The META domain-containing protein from Tomitella presents a site made mostly of β-strands, where small, polar and charged side chains lie beside exposed hydrophobic ones. A binder has to cover the nonpolar surface while compensating the polar groups it takes away from water.

Target sequence: MLGACSNSQESAAPDASGPAPTATGQEGAPAMTDAPTPADLDGAVFTSTAVTGHELVPGSAIEAAFQGDTASLHAGCNRLFGGYTIAEGTFTVPQAASTMMACEPALMDQDQWLTQLLATGTTIGLDGDTLTLAGAAGTPFDGTVITFARQG

Starting minibinder, 90 residues: GKFTFPNGITFEIDGVPKKSEKIFNFLVKQMAKDLRKEFPDLDEKDFKEFMKKNYEDKDDGNDVLNFTLRVRDKKGKEVTIIVIYAPPSN

The predicted pose of the binder on its target:
Amino acid sequence: MLGACSNSQESAAPDASGPAPTATGQEGAPAMTDAPTPADLDGAVFTSTAVTGHELVPGSAIEAAFQGDTASLHAGCNRLFGGYTIAEGTFTVPQAASTMMACEPALMDQDQWLTQLLATGTTIGLDGDTLTLAGAAGTPFDGTVITFARQG
Amino acid sequence: GKFTFPNGITFEIDGVPKKSEKIFNFLVKQMAKDLRKEFPDLDEKDFKEFMKKNYEDKDDGNDVLNFTLRVRDKKGKEVTIIVIYAPPSN
Repeated sequence: MLGACSNSQESAAPDASGPAPTATGQEGAPAMTDAPTPADLDGAVFTSTAVTGHELVPGSAIEAAFQGDTASLHAGCNRLFGGYTIAEGTFTVPQAASTMMACEPALMDQDQWLTQLLATGTTIGLDGDTLTLAGAAGTPFDGTVITFARQG
Repeated sequence: GKFTFPNGITFEIDGVPKKSEKIFNFLVKQMAKDLRKEFPDLDEKDFKEFMKKNYEDKDDGNDVLNFTLRVRDKKGKEVTIIVIYAPPSN
């Protein structure tokens, strides 16, 4: 005799073929494998495809390029670059260098806007070939989102 | 320093940038991209060679990235770029 194994009660496999139960939709916001590491960004170049909460100069785009722990960003006139950090999903370039050459005033205003946004810190996300930088809640840039596509 | 390459592009720099070589090479690559928009004949290898002769590789953490670069072509078009650190946010 086998005393066994009552354990076998749970071996019944349900053969439900319907949609998944809806209860799973409420469980949590699994935010986050979204913050990239420097290794995820290294060697990549991204060009903006959309900006929400701000209007770019027509015909311009934002470029973000990464190598090691260094970033370089360009919004149509001058280039901002420096070492970057990502801490708790926030991307910052705390001690950036910048070129300073003259362009049309609208592009120079766009440079200042980007410089101020990056100085306050953005939430960074990477999903495949799509990079996002979003202004942090509680800053003047709340509601700003730059969406980029990876080049190449 | 000042040098004119065979394609007629002249670079002139005031100041001695002091930065680690890997960060400096990345900057030079990105600046070359921007400069080629104004100077289509500019060769990135020439620009890297010029900048490499005119920077100091620093290993002590005291980076200086303040310099003025002038770029000129055979036709006399000239662009001046000043590179400085932005102030820290905090």

All interfaces described here are computer models, and the effects on binding are predicted from them, not measured.

At the start, the binder's first helix lays F26 across target residues A65 to Q67 and T70 to S72, while its K33 and D34 form salt bridges with target E63 and R79. Its fourth strand and the following loop pair with the target backbone at A96, S98 and M100. Each variant changes the template, meaning the best binder so far.

## Variant 1

Changing S to F at loop position 89 leaves predicted binding about the same. Serine only grazes target A119, whereas phenylalanine rests against Q116 and A119. The added contact brings no evident benefit, and the template stands.

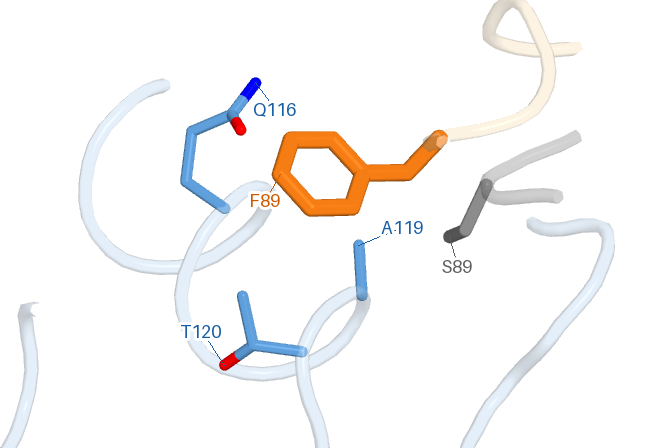
S to F at position 89, with the old side chain gray, the new one orange, and target Q116, A119 and T120 blue. These views use one predicted model apiece and draw its polar contacts as dashes; only those that persist from model to model count as bonds in the text.

## Variant 2

Two helix changes, K to Y at position 33 and D to Q at position 34, make a far poorer predicted binder. The original residues pair with target E63 and R79; their replacements cannot be placed reliably. Losing the salt bridges is a plausible cause, and neither change is kept.

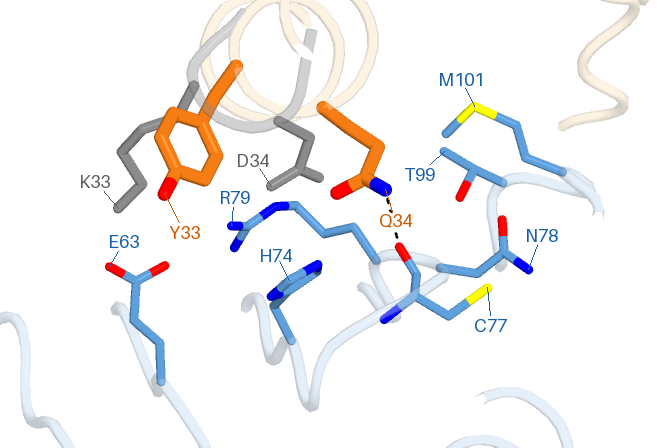
K to Y at position 33 and D to Q at position 34, near target E63, H74 and R79.

## Variant 3

With I to V at position 84 and Y to K at position 85, predicted binding is essentially unchanged. Valine preserves the strand's backbone hydrogen bond to target S98 and its packing against M100. Lysine only brushes target Q95 to A97, where tyrosine packs, suggesting that the ring is dispensable. The template stays.

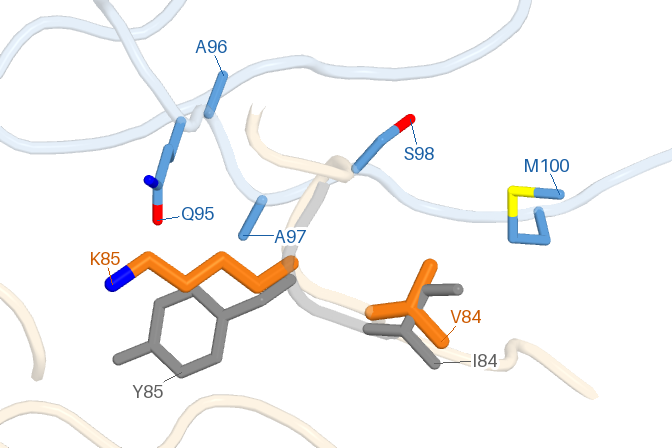
I to V at position 84 and Y to K at position 85, beside target Q95 to S98 and M100.

## Variant 4

K to D at position 58 and A to G at position 86, both in loops, are predicted to weaken binding and are dropped. Binder K58 has no consistent target contact, while A86 bonds to the backbone of target A96. Glycine might loosen that pairing, but the variant's binding geometry is uncertain.

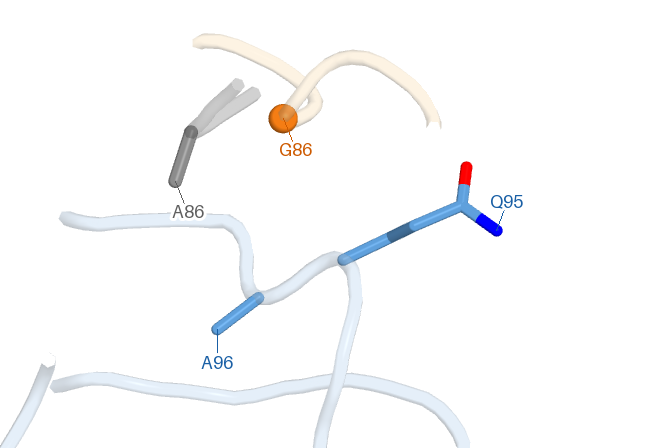
A to G at position 86, with target Q95 and A96.

## Variant 5

Combining K to D at position 22 with D to I at position 34 gives a poorer predicted binder. Position 22 skims target Q67 either way. Isoleucine lies against target H74, R79 and M101 but cannot form aspartate's salt bridge, a loss that probably outweighs the new packing. Elsewhere, binder I82 gains packing with target M100, and binder L65 loses target F81. Both changes are discarded.

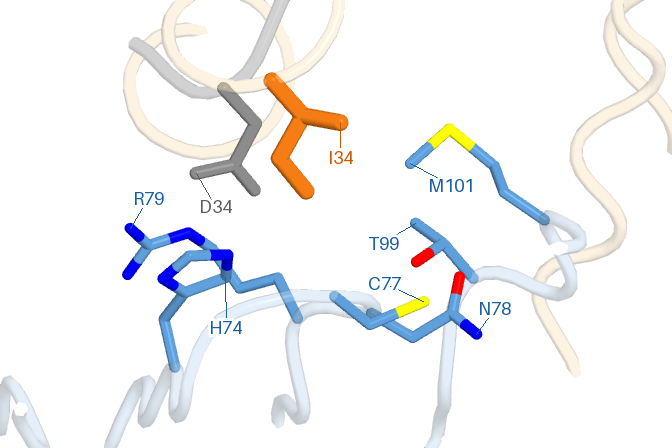
D to I at position 34, among target H74, R79 and M101.

## Variant 6

L to I at loop position 65 makes no appreciable difference to predicted binding and is not adopted. Both isomers contact target F81, which seems to tolerate either branching pattern.

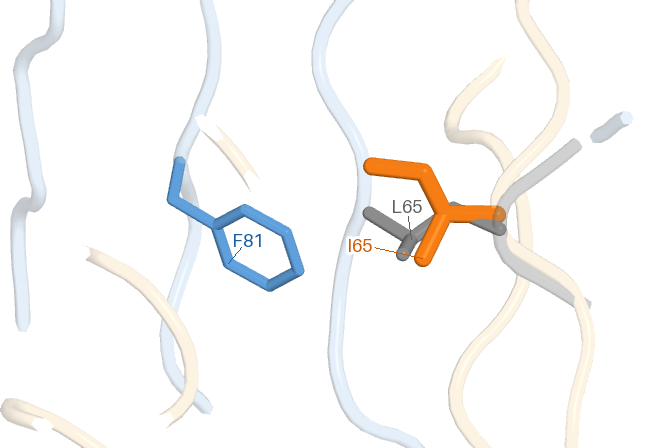
L to I at position 65 beside target F81, with the old binder superimposed on the new pose.

## Variant 7

D to E at position 34, together with Y to F at position 85, is predicted to weaken binding greatly. No dependable pose shows what becomes of the template's salt bridge to target R79 or its packing against Q95 and A97. Glutamate keeps the charge but may reach too far, although the missing tyrosine hydroxyl could also matter. The template is retained.

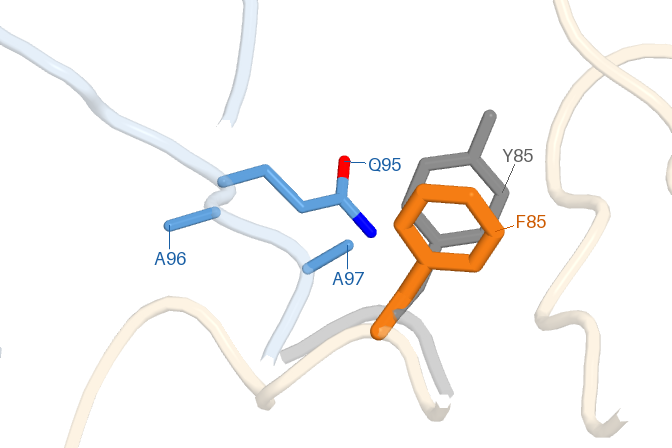
Y to F at position 85, next to target Q95, A96 and A97.

## Variant 8

I to P at position 82 and Y to Q at position 85 yield a better predicted binder, which becomes the template. Proline keeps the strand's backbone hydrogen bond with target M100 and adds packing there; its ring may also restrain the backbone. Glutamine trades tyrosine's packing for a hydrogen bond to the backbone of target Q95, and binder P88 settles against that residue too. Either change could supply the gain.

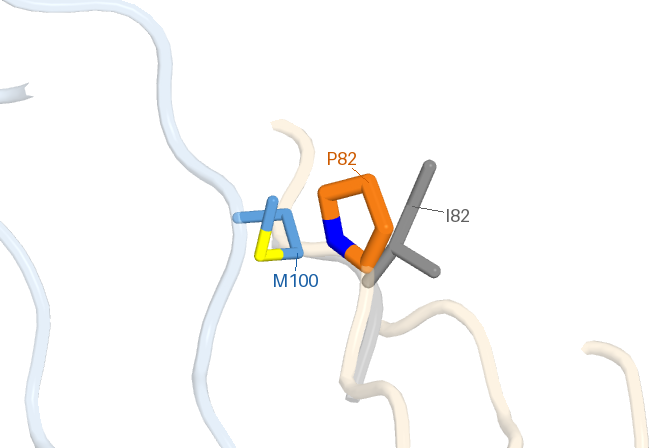
I to P at position 82, alongside target M100.

## Variant 9

With D to Q at position 34 and A to D at position 86, predicted binding weakens, so neither carries forward. Glutamine hydrogen-bonds to target R79 and the C77 backbone in place of the salt bridge. Aspartate at 86 keeps the backbone bond to target A96 but loses alanine's packing against Q95. Both losses may contribute.

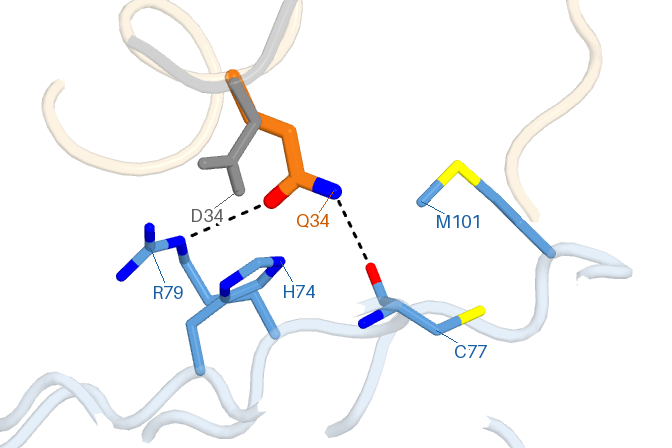
D to Q at position 34, with target H74, C77, R79 and M101.

## Variant 10

The variant carrying D to N at position 34 and V to N at position 83 is a much poorer predicted binder and is set aside. In the template, D34 pairs with target R79, and V83 covers target F81 and T99. The new arrangement is unresolved, but neutral, polar asparagine would supply neither the charge nor the hydrophobic surface.

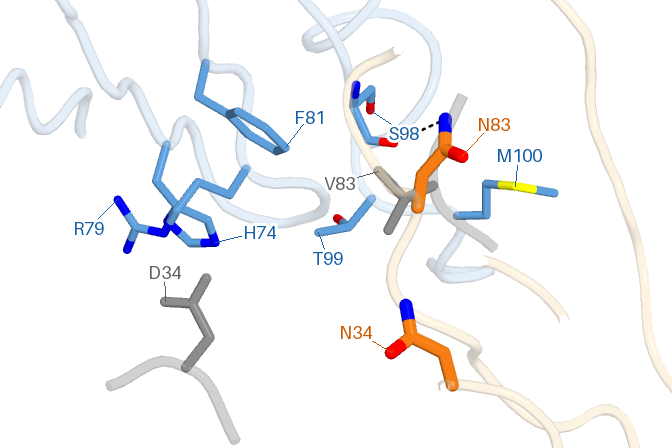
D to N at position 34 and V to N at position 83, near target R79, F81 and T99.

## Variant 11

K to I at loop position 19 is predicted to strengthen binding and joins the template. Neither residue makes lasting contact with the target. Binder Q30 gains packing against target F81, but the contacts do not clearly explain the result.

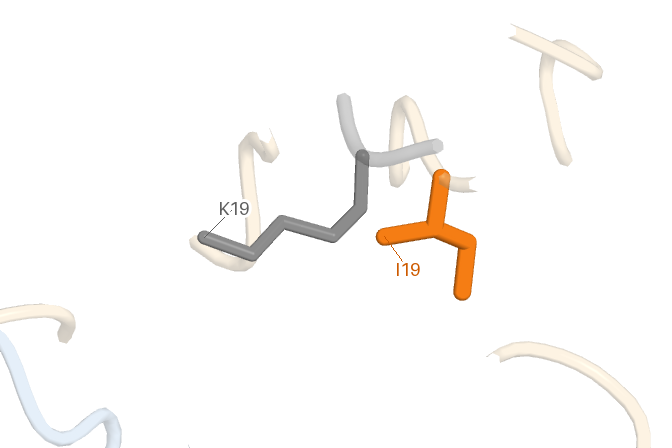
K to I at position 19, with no target residue near enough to draw.

## Variant 12

Changing I to K at position 23 and L to I at position 27, both in the helix, produces a better predicted binder and the next template. Position 23 stays peripheral, touching target T70 and now D69 lightly, so charge attraction is only a possibility. Isoleucine keeps leucine's contact with target F81, which gains binder L65 and V83 as partners while losing Q30. A more hydrophobic setting for that ring may explain the gain.

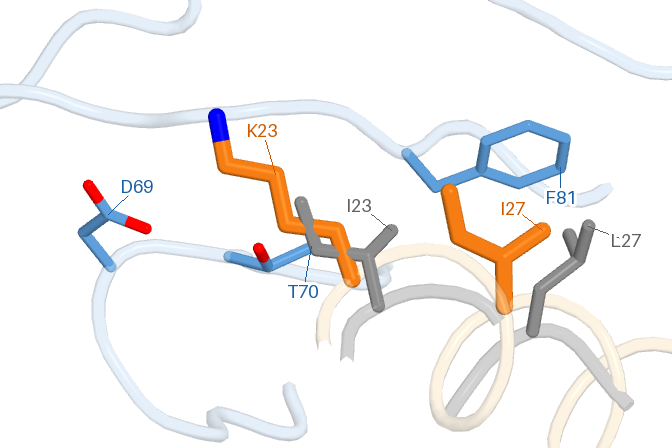
I to K at position 23 and L to I at position 27, with target D69, T70 and F81.

## Variant 13

Q to R at position 30 and D to I at position 34 are predicted to weaken binding sharply. Arginine gains a salt bridge with target E63 but puts positive charge beside R79, just as isoleucine removes that residue's acidic partner. Uncompensated repulsion is a likely cost, despite a new bridge from binder K23 to target D69. The template is unchanged.

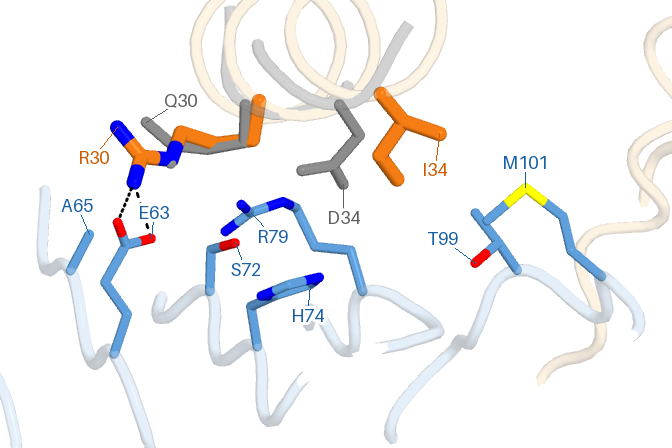
Q to R at position 30 and D to I at position 34, near target E63, S72, R79 and M101.

## Variant 14

K to N at position 23 plus V to T at position 83 makes a poorer predicted binder, which is not kept. Asparagine gains a hydrogen bond to target T70, while threonine loses valine's packing against F81 and only skirts S98 and T99. Its hydroxyl probably suits this nonpolar patch less than a methyl does.

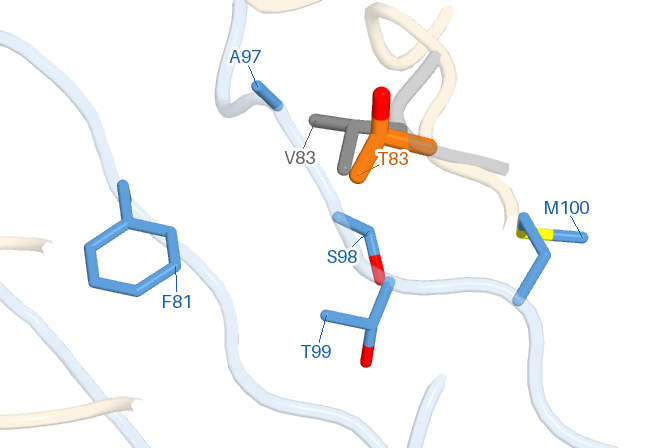
V to T at position 83, beside target F81, S98 and T99.

## Variant 15

With P to I at position 82 and Q to K at position 85, binding is predicted to weaken greatly. The backbone bond to target M100 survives, but proline's packing there disappears, as do glutamine's hydrogen bond to Q95 and contact with A97. This supports keeping the template's pair without separating their contributions.

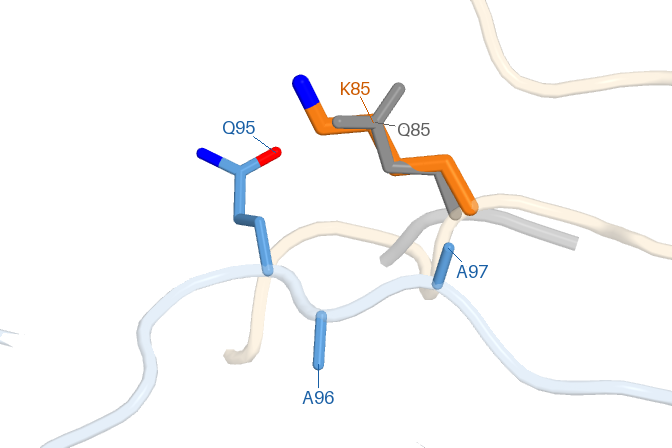
Q to K at position 85, with target Q95, A96 and A97.

## Variant 16

I to W at strand position 81 is predicted to weaken binding, so isoleucine stays. Both residues lie against target T99 and M101, and binder I27 gains contact with target T70. The contacts leave the loss unexplained, though tryptophan may be too bulky.

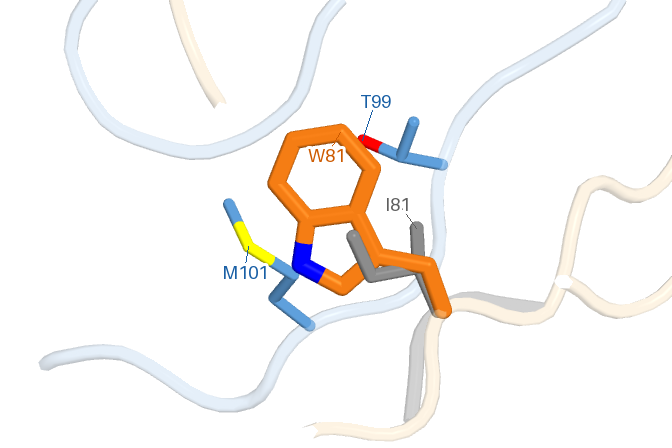
I to W at position 81, beside target T99 and M101.

## The resulting design

The best design is variant 12, a far better predicted binder than the start. It carries K to I at position 19, I to K at 23, L to I at 27, I to P at 82 and Y to Q at 85.

Final sequence: GKFTFPNGITFEIDGVPKISEKKFNFIVKQMAKDLRKEFPDLDEKDFKEFMKKNYEDKDDGNDVLNFTLRVRDKKGKEVTIPVIQAPPSN

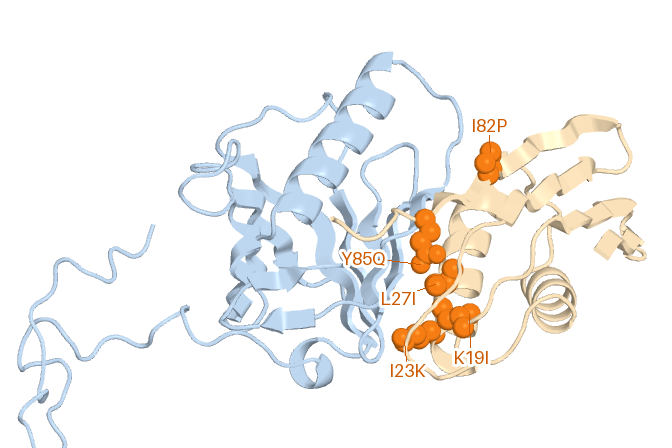
The final complex, with the target pale blue, the binder pale orange, and side chains that differ from the start as orange spheres.

The predictions favor a helix laid across the target's strands, beside backbone pairing from binder positions 82, 84 and 86 to target M100, S98 and A96. The binder's aromatic F26 makes broad contact, although it is never varied. Hydrophobic binder residues I27, M31, L65 and V83 surround target F81. Along the binder's strand, the models prefer isoleucine to tryptophan at 81, accept a branched aliphatic residue at 84, and favor proline at 82 together with glutamine at 85.

At the charged patch, the favored arrangement has binder K33 facing target E63, with Q30 and D34 engaging target R79. Every variant replacing D34 is a poorer predicted binder, even with glutamate, though each also carries another change. With the same caveat, the predictions argue against extra positive charge beside target R79, polar side chains at binder position 83, and glycine or aspartate at 86.